# Reading a nanobody interface on a Brevibacillus adhesin

The starting design is a nanobody that lays its three binding loops, the CDRs, across a surface made mostly of strands. Its target is an adhesin from Brevibacillus, possibly a single domain of it.

Starting design: EVQLVESGGGLVQPGGSLRLSCAASGFSFRFYEMSWVRQAPGKGLEWIGRIAHADRKKYNPSLQSLVTISRDNSKNTLYLQMNSLRAEDTATYYCARGMIGEIDYDYWGQGTTVTVSS

Target: MEIHQHDQLMAVMEKEFRGQAAEIQFTQWDSDGEDEEVTQFRGELIDVRLSDNEFGEKDLQLSFAVDGDQVVDILMEIPADEEDLAAFADGRLSIFGTEAEIVLKR

This is the structural model for those sequences.
Amino acid sequence: MEIHQHDQLMAVMEKEFRGQAAEIQFTQWDSDGEDEEVTQFRGELIDVRLSDNEFGEKDLQLSFAVDGDQVVDILMEIPADEEDLAAFADGRLSIFGTEAEIVLKR
Amino acid sequence: EVQLVESGGGLVQPGGSLRLSCAASGFSFRFYEMSWVRQAPGKGLEWIGRIAHADRKKYNPSLQSLVTISRDNSKNTLYLQMNSLRAEDTATYYCARGMIGEIDYDYWGQGTTVTVSS
């Protein structure tokens, strides 16, 4: 399933991942795409928020419960009007940000 | 059904070049990270590199000067260009679809064999 609308992305995260244990990979890069930093963990999606930012794009905030009571917060910028927001199939969600990408696999 | 089919292997002389293809079907190809991996006879798997969404590329540093990964999303096809081939590049070459992490692949092709010999 190709995801081209923000409301569709939020609905998929709520329906398919809220309260579910998942493997998470968060990849970040600088503006020239050279220095990738990869963060990998297993956690449960407990909150997701989307808001407008000062650059005309959107901020996506994901909160995961990890190792019992610990919380990992992921903040990434996603396009306001990008047609390639995310892809979902076979329990795998990939979200394409302007300088980051996150994959959730349940 | 997800399918990955490699092609373009064969016999090539040292110093030669070869372009391998991986035909993909059954999924939204352009959204997935795709990797090339090879296995020389009697050896373990060696990661060559990958191409992510929007053509972000990463290579095994020891192979970076030898290879170029590309893809054509309109044809659902992944490519590996290899140059200045040596006998030690003799291997079976696989394409694989990424999951979580660089070593987590949920689908593999059957492989195509490259032999570098004079």

In CDR1, Arg30 pairs with acidic target residues while Phe31 rests on target Phe96. In CDR2, Arg50 and Arg56 reach another acidic patch around target Glu36. In CDR3, Met99 and Ile100 lie against target Lys105. Numbering runs sequentially along each chain and follows no antibody scheme.

All structures and effects on binding here are computed, not measured, and reflect how a structure prediction model judges the interface. Each round modifies the best design so far and is compared with it.

## CDR2 and the neighboring loops

The binder's His53 touches target Phe96, Lys58 grazes target Glu36, and Arg56 lies on target Trp29 while forming salt bridges with Glu36 and Glu101. What happens with His53 to Lys, Arg56 to Leu and Lys58 to Asn?

The variant is predicted to bind worse, and its placement is uncertain. Leucine cannot pair with glutamates, a plausible cost, though the other replacements may contribute.

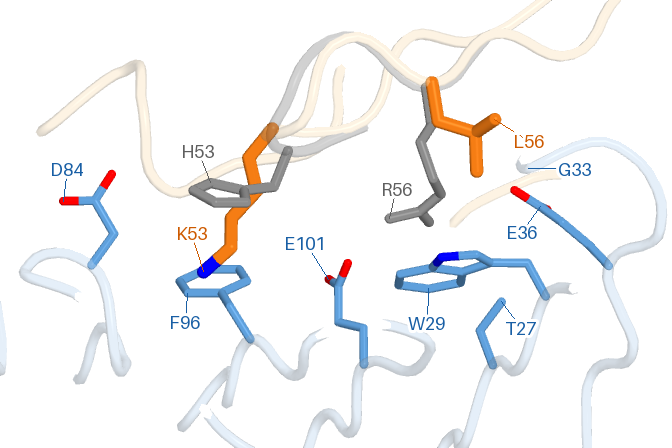
Arg56 to Leu and His53 to Lys, overlaid on the earlier pose near target Trp29, Glu36 and Phe96, with old side chains gray, new ones orange and target residues blue. Here and below, any dashes link polar atoms that lie close in one sampled model; only those that persist from model to model count as bonds in the text.

Phe31 covers target Glu2, Asp84, Ala87 and Phe96. How does Phe31 to Leu fare alongside Arg56 to Ile, beside target Trp29?

This is a poorer predicted binder, with no reliable pose. Isoleucine could offer the tryptophan a nonpolar surface, but has no charge for the nearby acids.

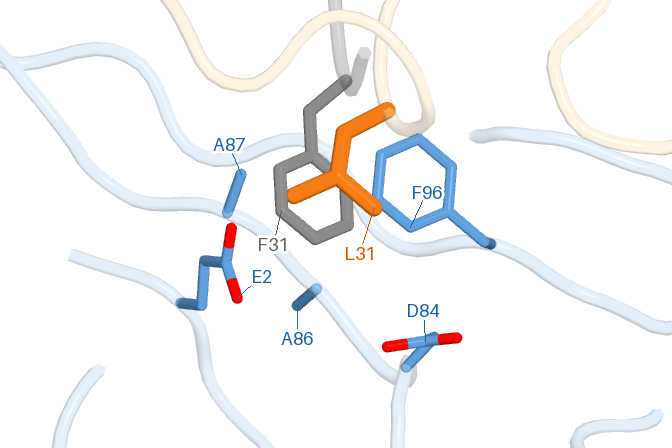
Phe31 to Leu, beside target Glu2, Asp84, Ala87 and Phe96.

Ala52 has no steady partner, Lys58 skims target Glu36, and Ile100 sits against target Glu23, Gln25, Val103 and Lys105. What about Ala52 to Arg, Lys58 to Ser and Ile100 to Phe?

Predicted binding is about the same, so the starting design stays. Phe100 keeps isoleucine's partners, and Arg52 meets target Thr27 and pairs with Glu36. Meanwhile, binder Arg56 loses its bridge to target Glu101, so gain and loss may cancel.

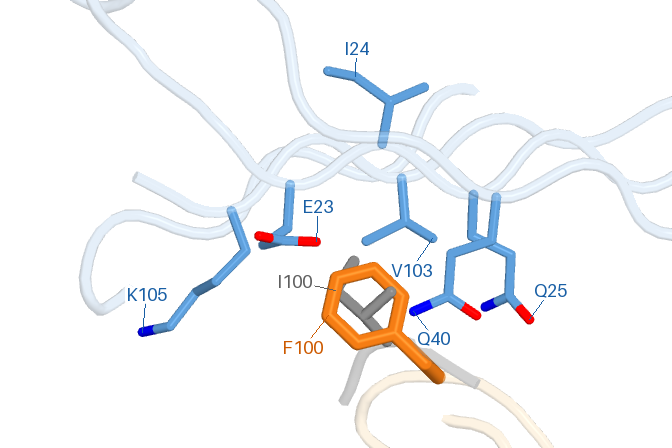
Ile100 to Phe, among target Glu23, Gln25, Val103 and Lys105.

Arg50 and Arg56 share target Glu36, while Ile100 leans on target Val103. What follows from Arg50 to Lys, Arg56 to Tyr and Ile100 to Tyr?

The design is predicted to bind worse and cannot be placed with confidence. Lysine preserves the charge at 50, but both arginines' guanidinium groups are gone, and these flat hydrogen-bond donors probably suit the target's carboxylates.

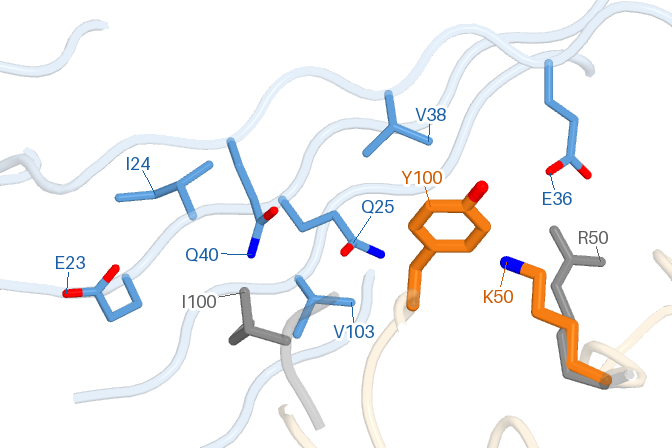
Ile100 to Tyr and Arg50 to Lys, overlaid on the earlier pose near target Gln25, Glu36 and Val103.

Ser28 touches target Glu2, and Lys58 only just reaches target Glu36. Where do Ser28 to Thr and Lys58 to Ser leave us?

With a poorer predicted binder and an unsettled pose. The modest contacts of the original residues do not explain this result.

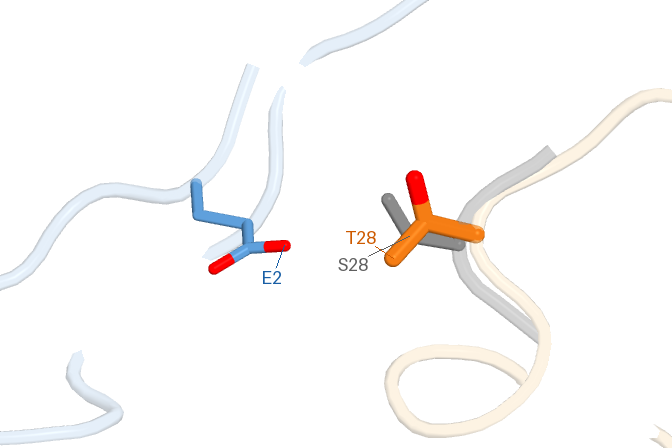
Ser28 to Thr, next to target Glu2.

## Around target Arg92, Phe96 and Glu36

Phe31 spreads over the target's Phe96 patch, Tyr32 lies against target Arg92, and Met99 against target Lys105. What would you expect from Phe31 to Ala, Tyr32 to Ala and Met99 to Asp?

The variant is predicted to bind better and becomes the best design so far. Asp99 forms salt bridges with target Arg92 and Lys105. Ala31 still touches target Phe96, Ala32 has no stable contact, and His53 gains a hydrogen bond to target Asp84. Placing an acid between basic residues is a likely benefit, although this round cannot separate the replacements.

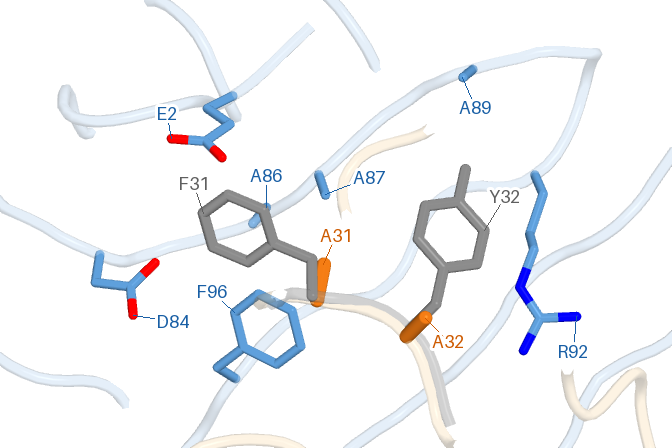
Phe31 to Ala and Tyr32 to Ala, facing target Asp84, Arg92 and Phe96.

On this new background, Arg50 still pairs with target Glu36, and Arg56 with target Glu36 and Glu101. What do Arg50 to Asn and Arg56 to Met do?

They give a far poorer predicted binder with no dependable pose. Both new side chains are neutral, which presumably leaves the acidic patch without its main partners.

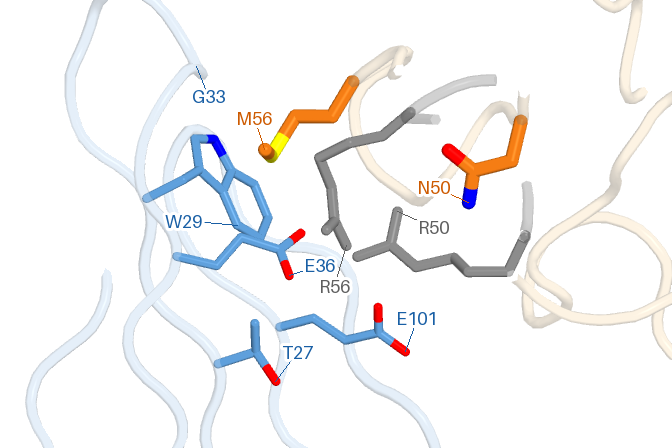
Arg56 to Met and Arg50 to Asn, near target Trp29, Glu36 and Glu101.

In the same loop as those arginines, His53 contacts target Asp84 and Phe96. How about Arg50 to His, His53 to Tyr and Arg56 to Tyr?

This variant is predicted to bind far worse, and its position is unresolved. Rings seem poor substitutes for the arginines, whose removal obscures any effect of Tyr53.

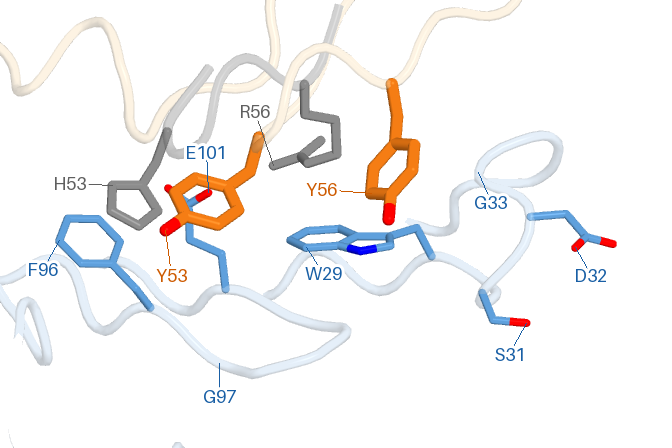
Arg56 to Tyr and His53 to Tyr, near target Trp29, Phe96 and Glu101.

## Across the face, from target Asp84 to Lys105

Arg30 pairs with target Glu2 and Asp84, Asp99 with target Arg92 and Lys105, and Gly101 makes a backbone hydrogen bond to target Gln25. What comes of Arg30 to Ser, Asp99 to Met and Gly101 to Pro?

The result is a poorer predicted binder, without a trustworthy pose. Charges disappear from both loops, and proline restricts the backbone and removes its amide hydrogen. Any of these could matter.

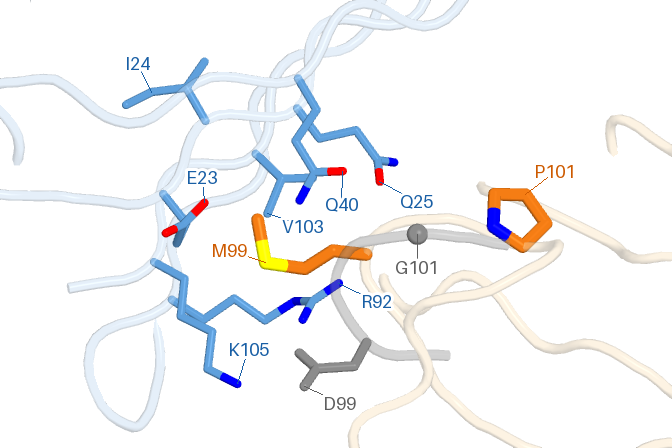
Asp99 to Met and Gly101 to Pro, beside target Gln25, Arg92 and Lys105.

Ala31 touches target Phe96, and Arg56 lies across target Trp29 and the adjacent glutamates. What if we combine Ala31 to Arg with Arg56 to Thr?

The design is predicted to bind far worse, and no clear arrangement emerges. Net charge is unchanged, which suggests that where an arginine sits matters.

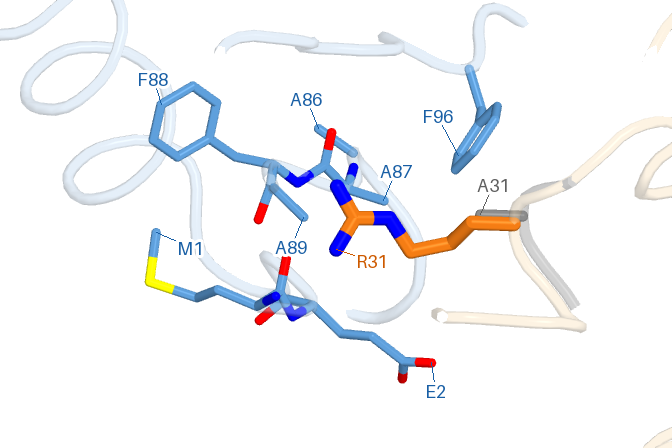
Ala31 to Arg, overlaid on the earlier pose near target Glu2, Ala87 and Phe96.

Arg30 and Arg56 each engage an acidic patch on the target, while Gly98 brushes target Arg92. How do Arg30 to Tyr, Arg56 to Leu and Gly98 to Asn turn out?

They make a much poorer predicted binder, whose contacts cannot be read reliably. Losing charge pairing at both patches is the simplest interpretation.

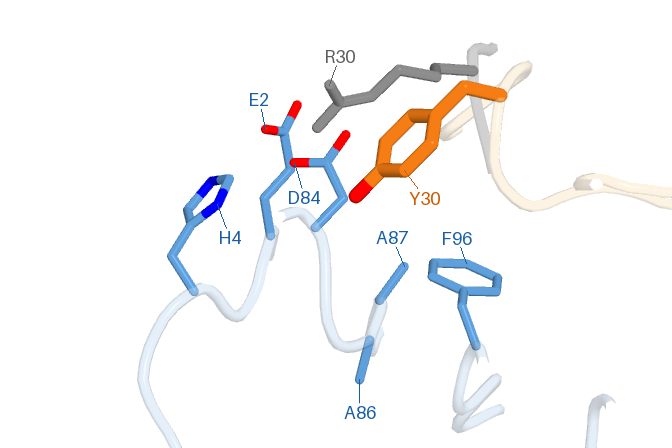
Arg30 to Tyr, near target Glu2, Asp84 and Phe96.

Ala31 rests on target Phe96, and Ile100 now meets target Glu23, Gln40, Val103 and Lys105. What is your call on Ala31 to Lys with Ile100 to Arg?

This pair is predicted to bind far worse, with the pose in doubt. Long, charged side chains may fit these partly nonpolar spots badly, and target Lys105 could repel Arg100.

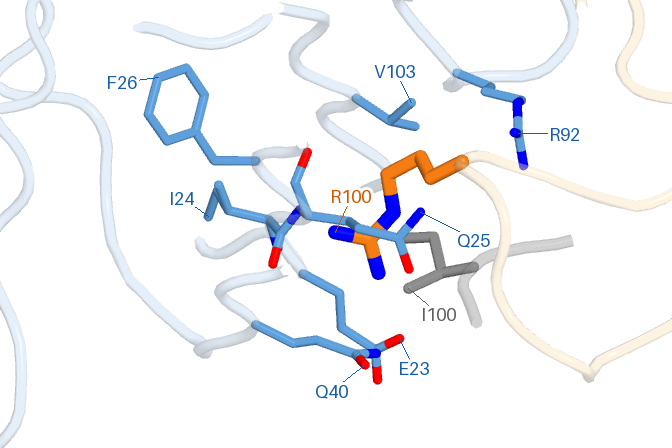
Ile100 to Arg, overlaid on the earlier pose near target Glu23, Gln40 and Val103.

Arg30 bridges to target Glu2 and Asp84, and Gly101 bonds to target Gln25. What is the net effect of Arg30 to Asn and Gly101 to Arg?

A poorer predicted binder results. Arg101 does form a salt bridge with target Glu23, but Asn30 hardly reaches the old partners and Ile100 loses target Gln40. The new bridge apparently fails to repay those losses.

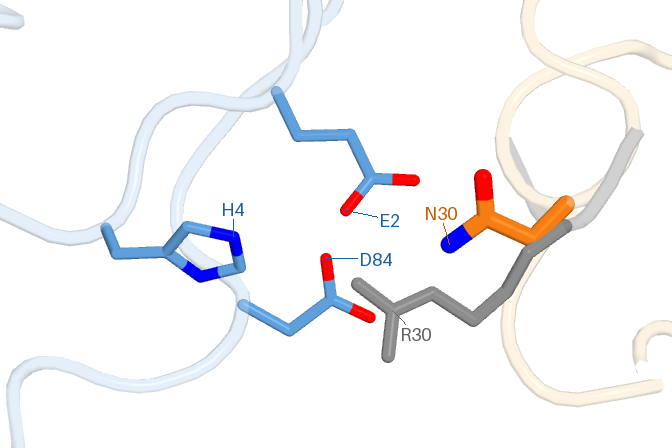
Arg30 to Asn, beside target Glu2, His4 and Asp84.

Arg50 pairs with target Glu36, Asp99 with target Arg92 and Lys105, and Ile100 also touches that lysine. What happens with Arg50 to Asn, Asp99 to Gly and Ile100 to Leu?

The variant is predicted to bind worse. Asn50 has no lasting contact, and Gly99 only grazes target Arg92. Leu100 lies on target Glu23, Gln25 and Val103 but misses Lys105. Since much of the packing survives, the missing salt bridges are the likelier cause.

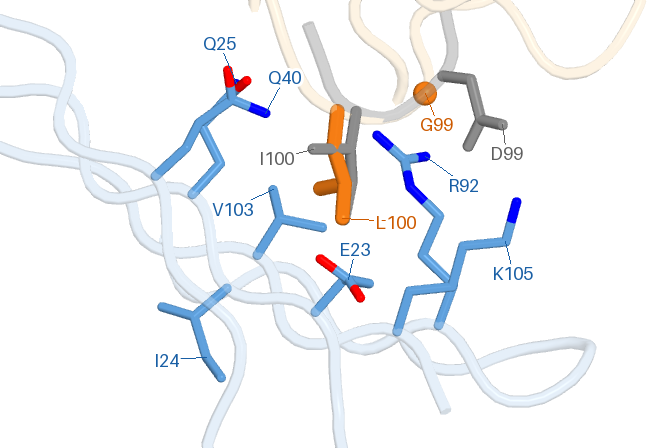
Ile100 to Leu and Asp99 to Gly, near target Glu23, Arg92, Val103 and Lys105.

Arg30 and His53 both contact target Asp84, while Ile100 sits by target Val103. How would Arg30 to Asn, His53 to Asp and Ile100 to Phe fare?

They yield a far poorer predicted binder that lacks a convincing pose. Phe100 appears in an earlier, neutral round, so suspicion falls on removing a positive charge and adding a negative one near target Asp84.

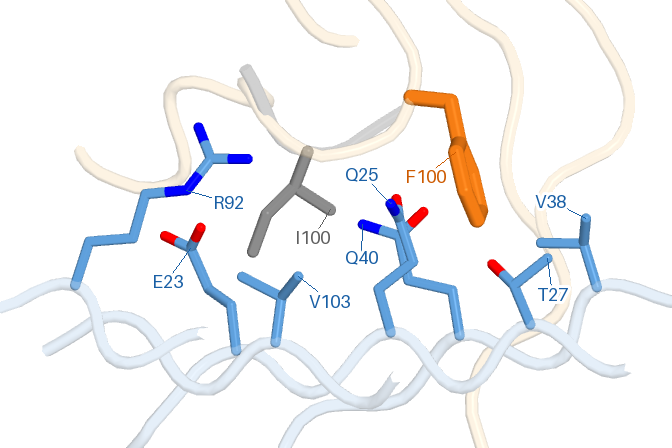
Ile100 to Phe, near target Glu23, Gln25, Gln40 and Val103.

## The target's Phe96 patch and Gln40

Ala31 and His53 both touch target Phe96, and the histidine hydrogen-bonds to target Asp84. What do Ala31 to Phe and His53 to Phe bring?

The design is predicted to bind better, and both replacements carry forward. Phe31 covers target Glu2, Asp84, Ala87 and Phe96, while Phe53 meets target Asp84 and Phe96. Asp99 trades its salt bridge with target Arg92 for a backbone hydrogen bond, and Ile100 exchanges target Gln40 for Ile24. Fuller burial of the target's aromatic ring may explain the gain.

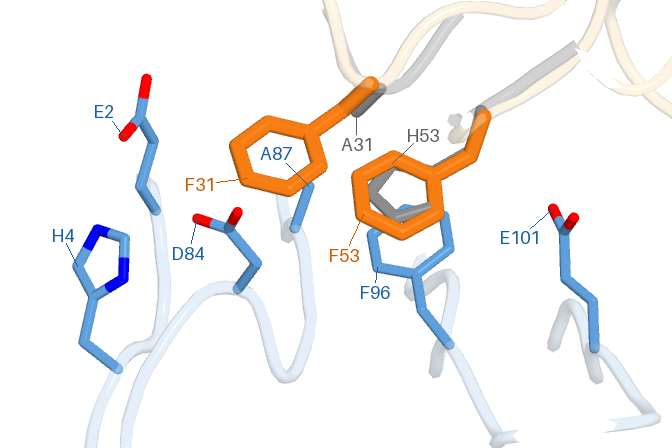
Ala31 to Phe and His53 to Phe, around target Asp84, Ala87 and Phe96.

Phe31 now has that broad footprint, whereas Ala32 has no regular partner. Where do Phe31 to Ala and Ala32 to Tyr take us?

To a far better predicted binder, which becomes the best design so far. Tyr32 lies against target Arg92, and Ala31 makes a backbone hydrogen bond to that arginine while keeping target Phe96. Phe53 leaves target Asp84 for Trp29 and Glu101. Binder Arg30 gains target Phe96 but loses its bridge to Glu2, and binder Asp99 gives up its backbone bond to target Arg92.

Both Phe31 and Ala31 have now appeared in improved designs, so the preference there probably depends on the neighbors. A small residue beside Tyr32 may let the loops settle differently.

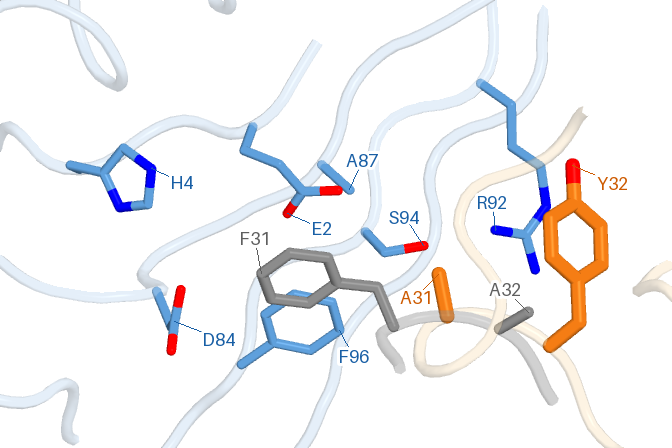
Phe31 to Ala and Ala32 to Tyr, facing target Asp84, Arg92 and Phe96.

With Tyr32 on target Arg92 and Gly101 now just skimming target Gln40, what follows from Tyr32 to Gly and Gly101 to Thr?

The variant is predicted to bind far worse and has no secure placement. Glycine cannot supply the ring's packing, and branched threonine may strain CDR3.

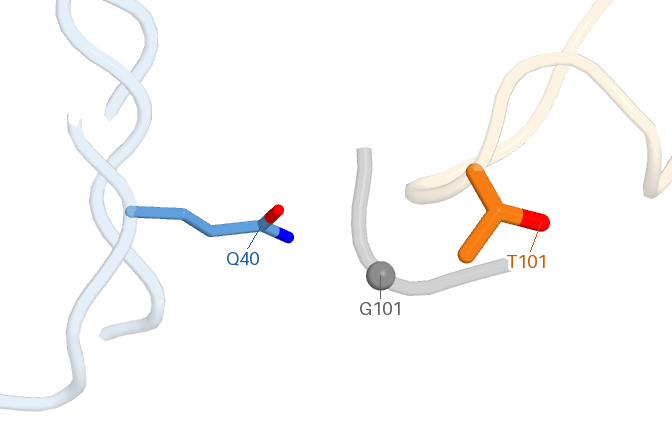
Gly101 to Thr, overlaid on the earlier pose beside target Gln40.

Ala31 contacts target Arg92 and Phe96, and Gly101 lies at the edge of target Gln40. What about Ala31 to Arg and Gly101 to Trp?

This is a far poorer predicted binder, with an uncertain pose. Both replacements put large side chains where tiny ones sit, so crowding is a reasonable guess.

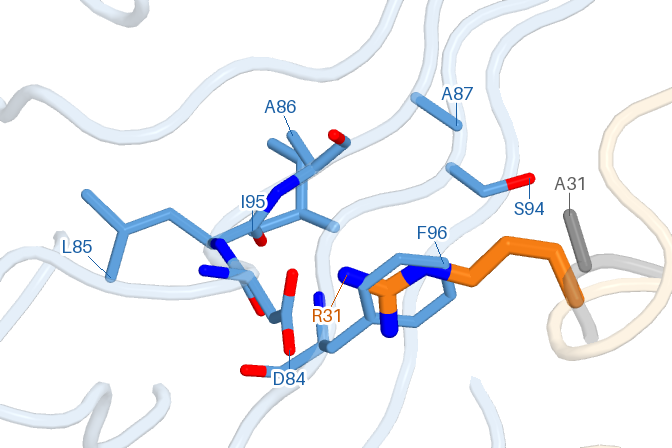
Ala31 to Arg, overlaid on the earlier pose near target Asp84, Ala87 and Phe96.

## The whole interface

The best design overall comes from the round combining Phe31 to Ala with Ala32 to Tyr. It is predicted to bind far better than the start, from which it differs by Phe31 to Ala, His53 to Phe and Met99 to Asp.

Final design: EVQLVESGGGLVQPGGSLRLSCAASGFSFRAYEMSWVRQAPGKGLEWIGRIAFADRKKYNPSLQSLVTISRDNSKNTLYLQMNSLRAEDTATYYCARGDIGEIDYDYWGQGTTVTVSS

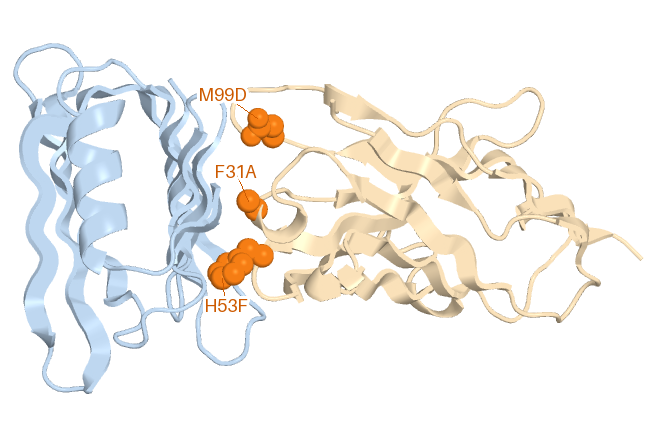
The final complex, with the target pale blue, the binder pale orange and side chains that differ from the start as orange spheres.

So what does this target want? The predictions favor charges matched patch by patch. Binder Arg30 faces target Asp84. Binder Arg50, Arg56 and Lys58 gather around target Glu36, with Arg56 also reaching target Glu101 and Trp29. The target's basic patch calls for acids: binder Asp99 pairs with target Arg92 and Lys105, and binder Glu102 joins it at the lysine.

For packing, they favor an aromatic Phe53 against target Trp29 and Phe96, a small Ala31 next to Tyr32 on target Arg92, and a hydrophobic residue such as Ile100 over target Val103.

They argue against replacing the binder's Arg30, Arg50, Arg56, Asp99 or Gly101, and against long basic side chains at 31 or 100. Every variant doing so is predicted to bind worse, though the replacements always come in groups, so each position's share remains an inference.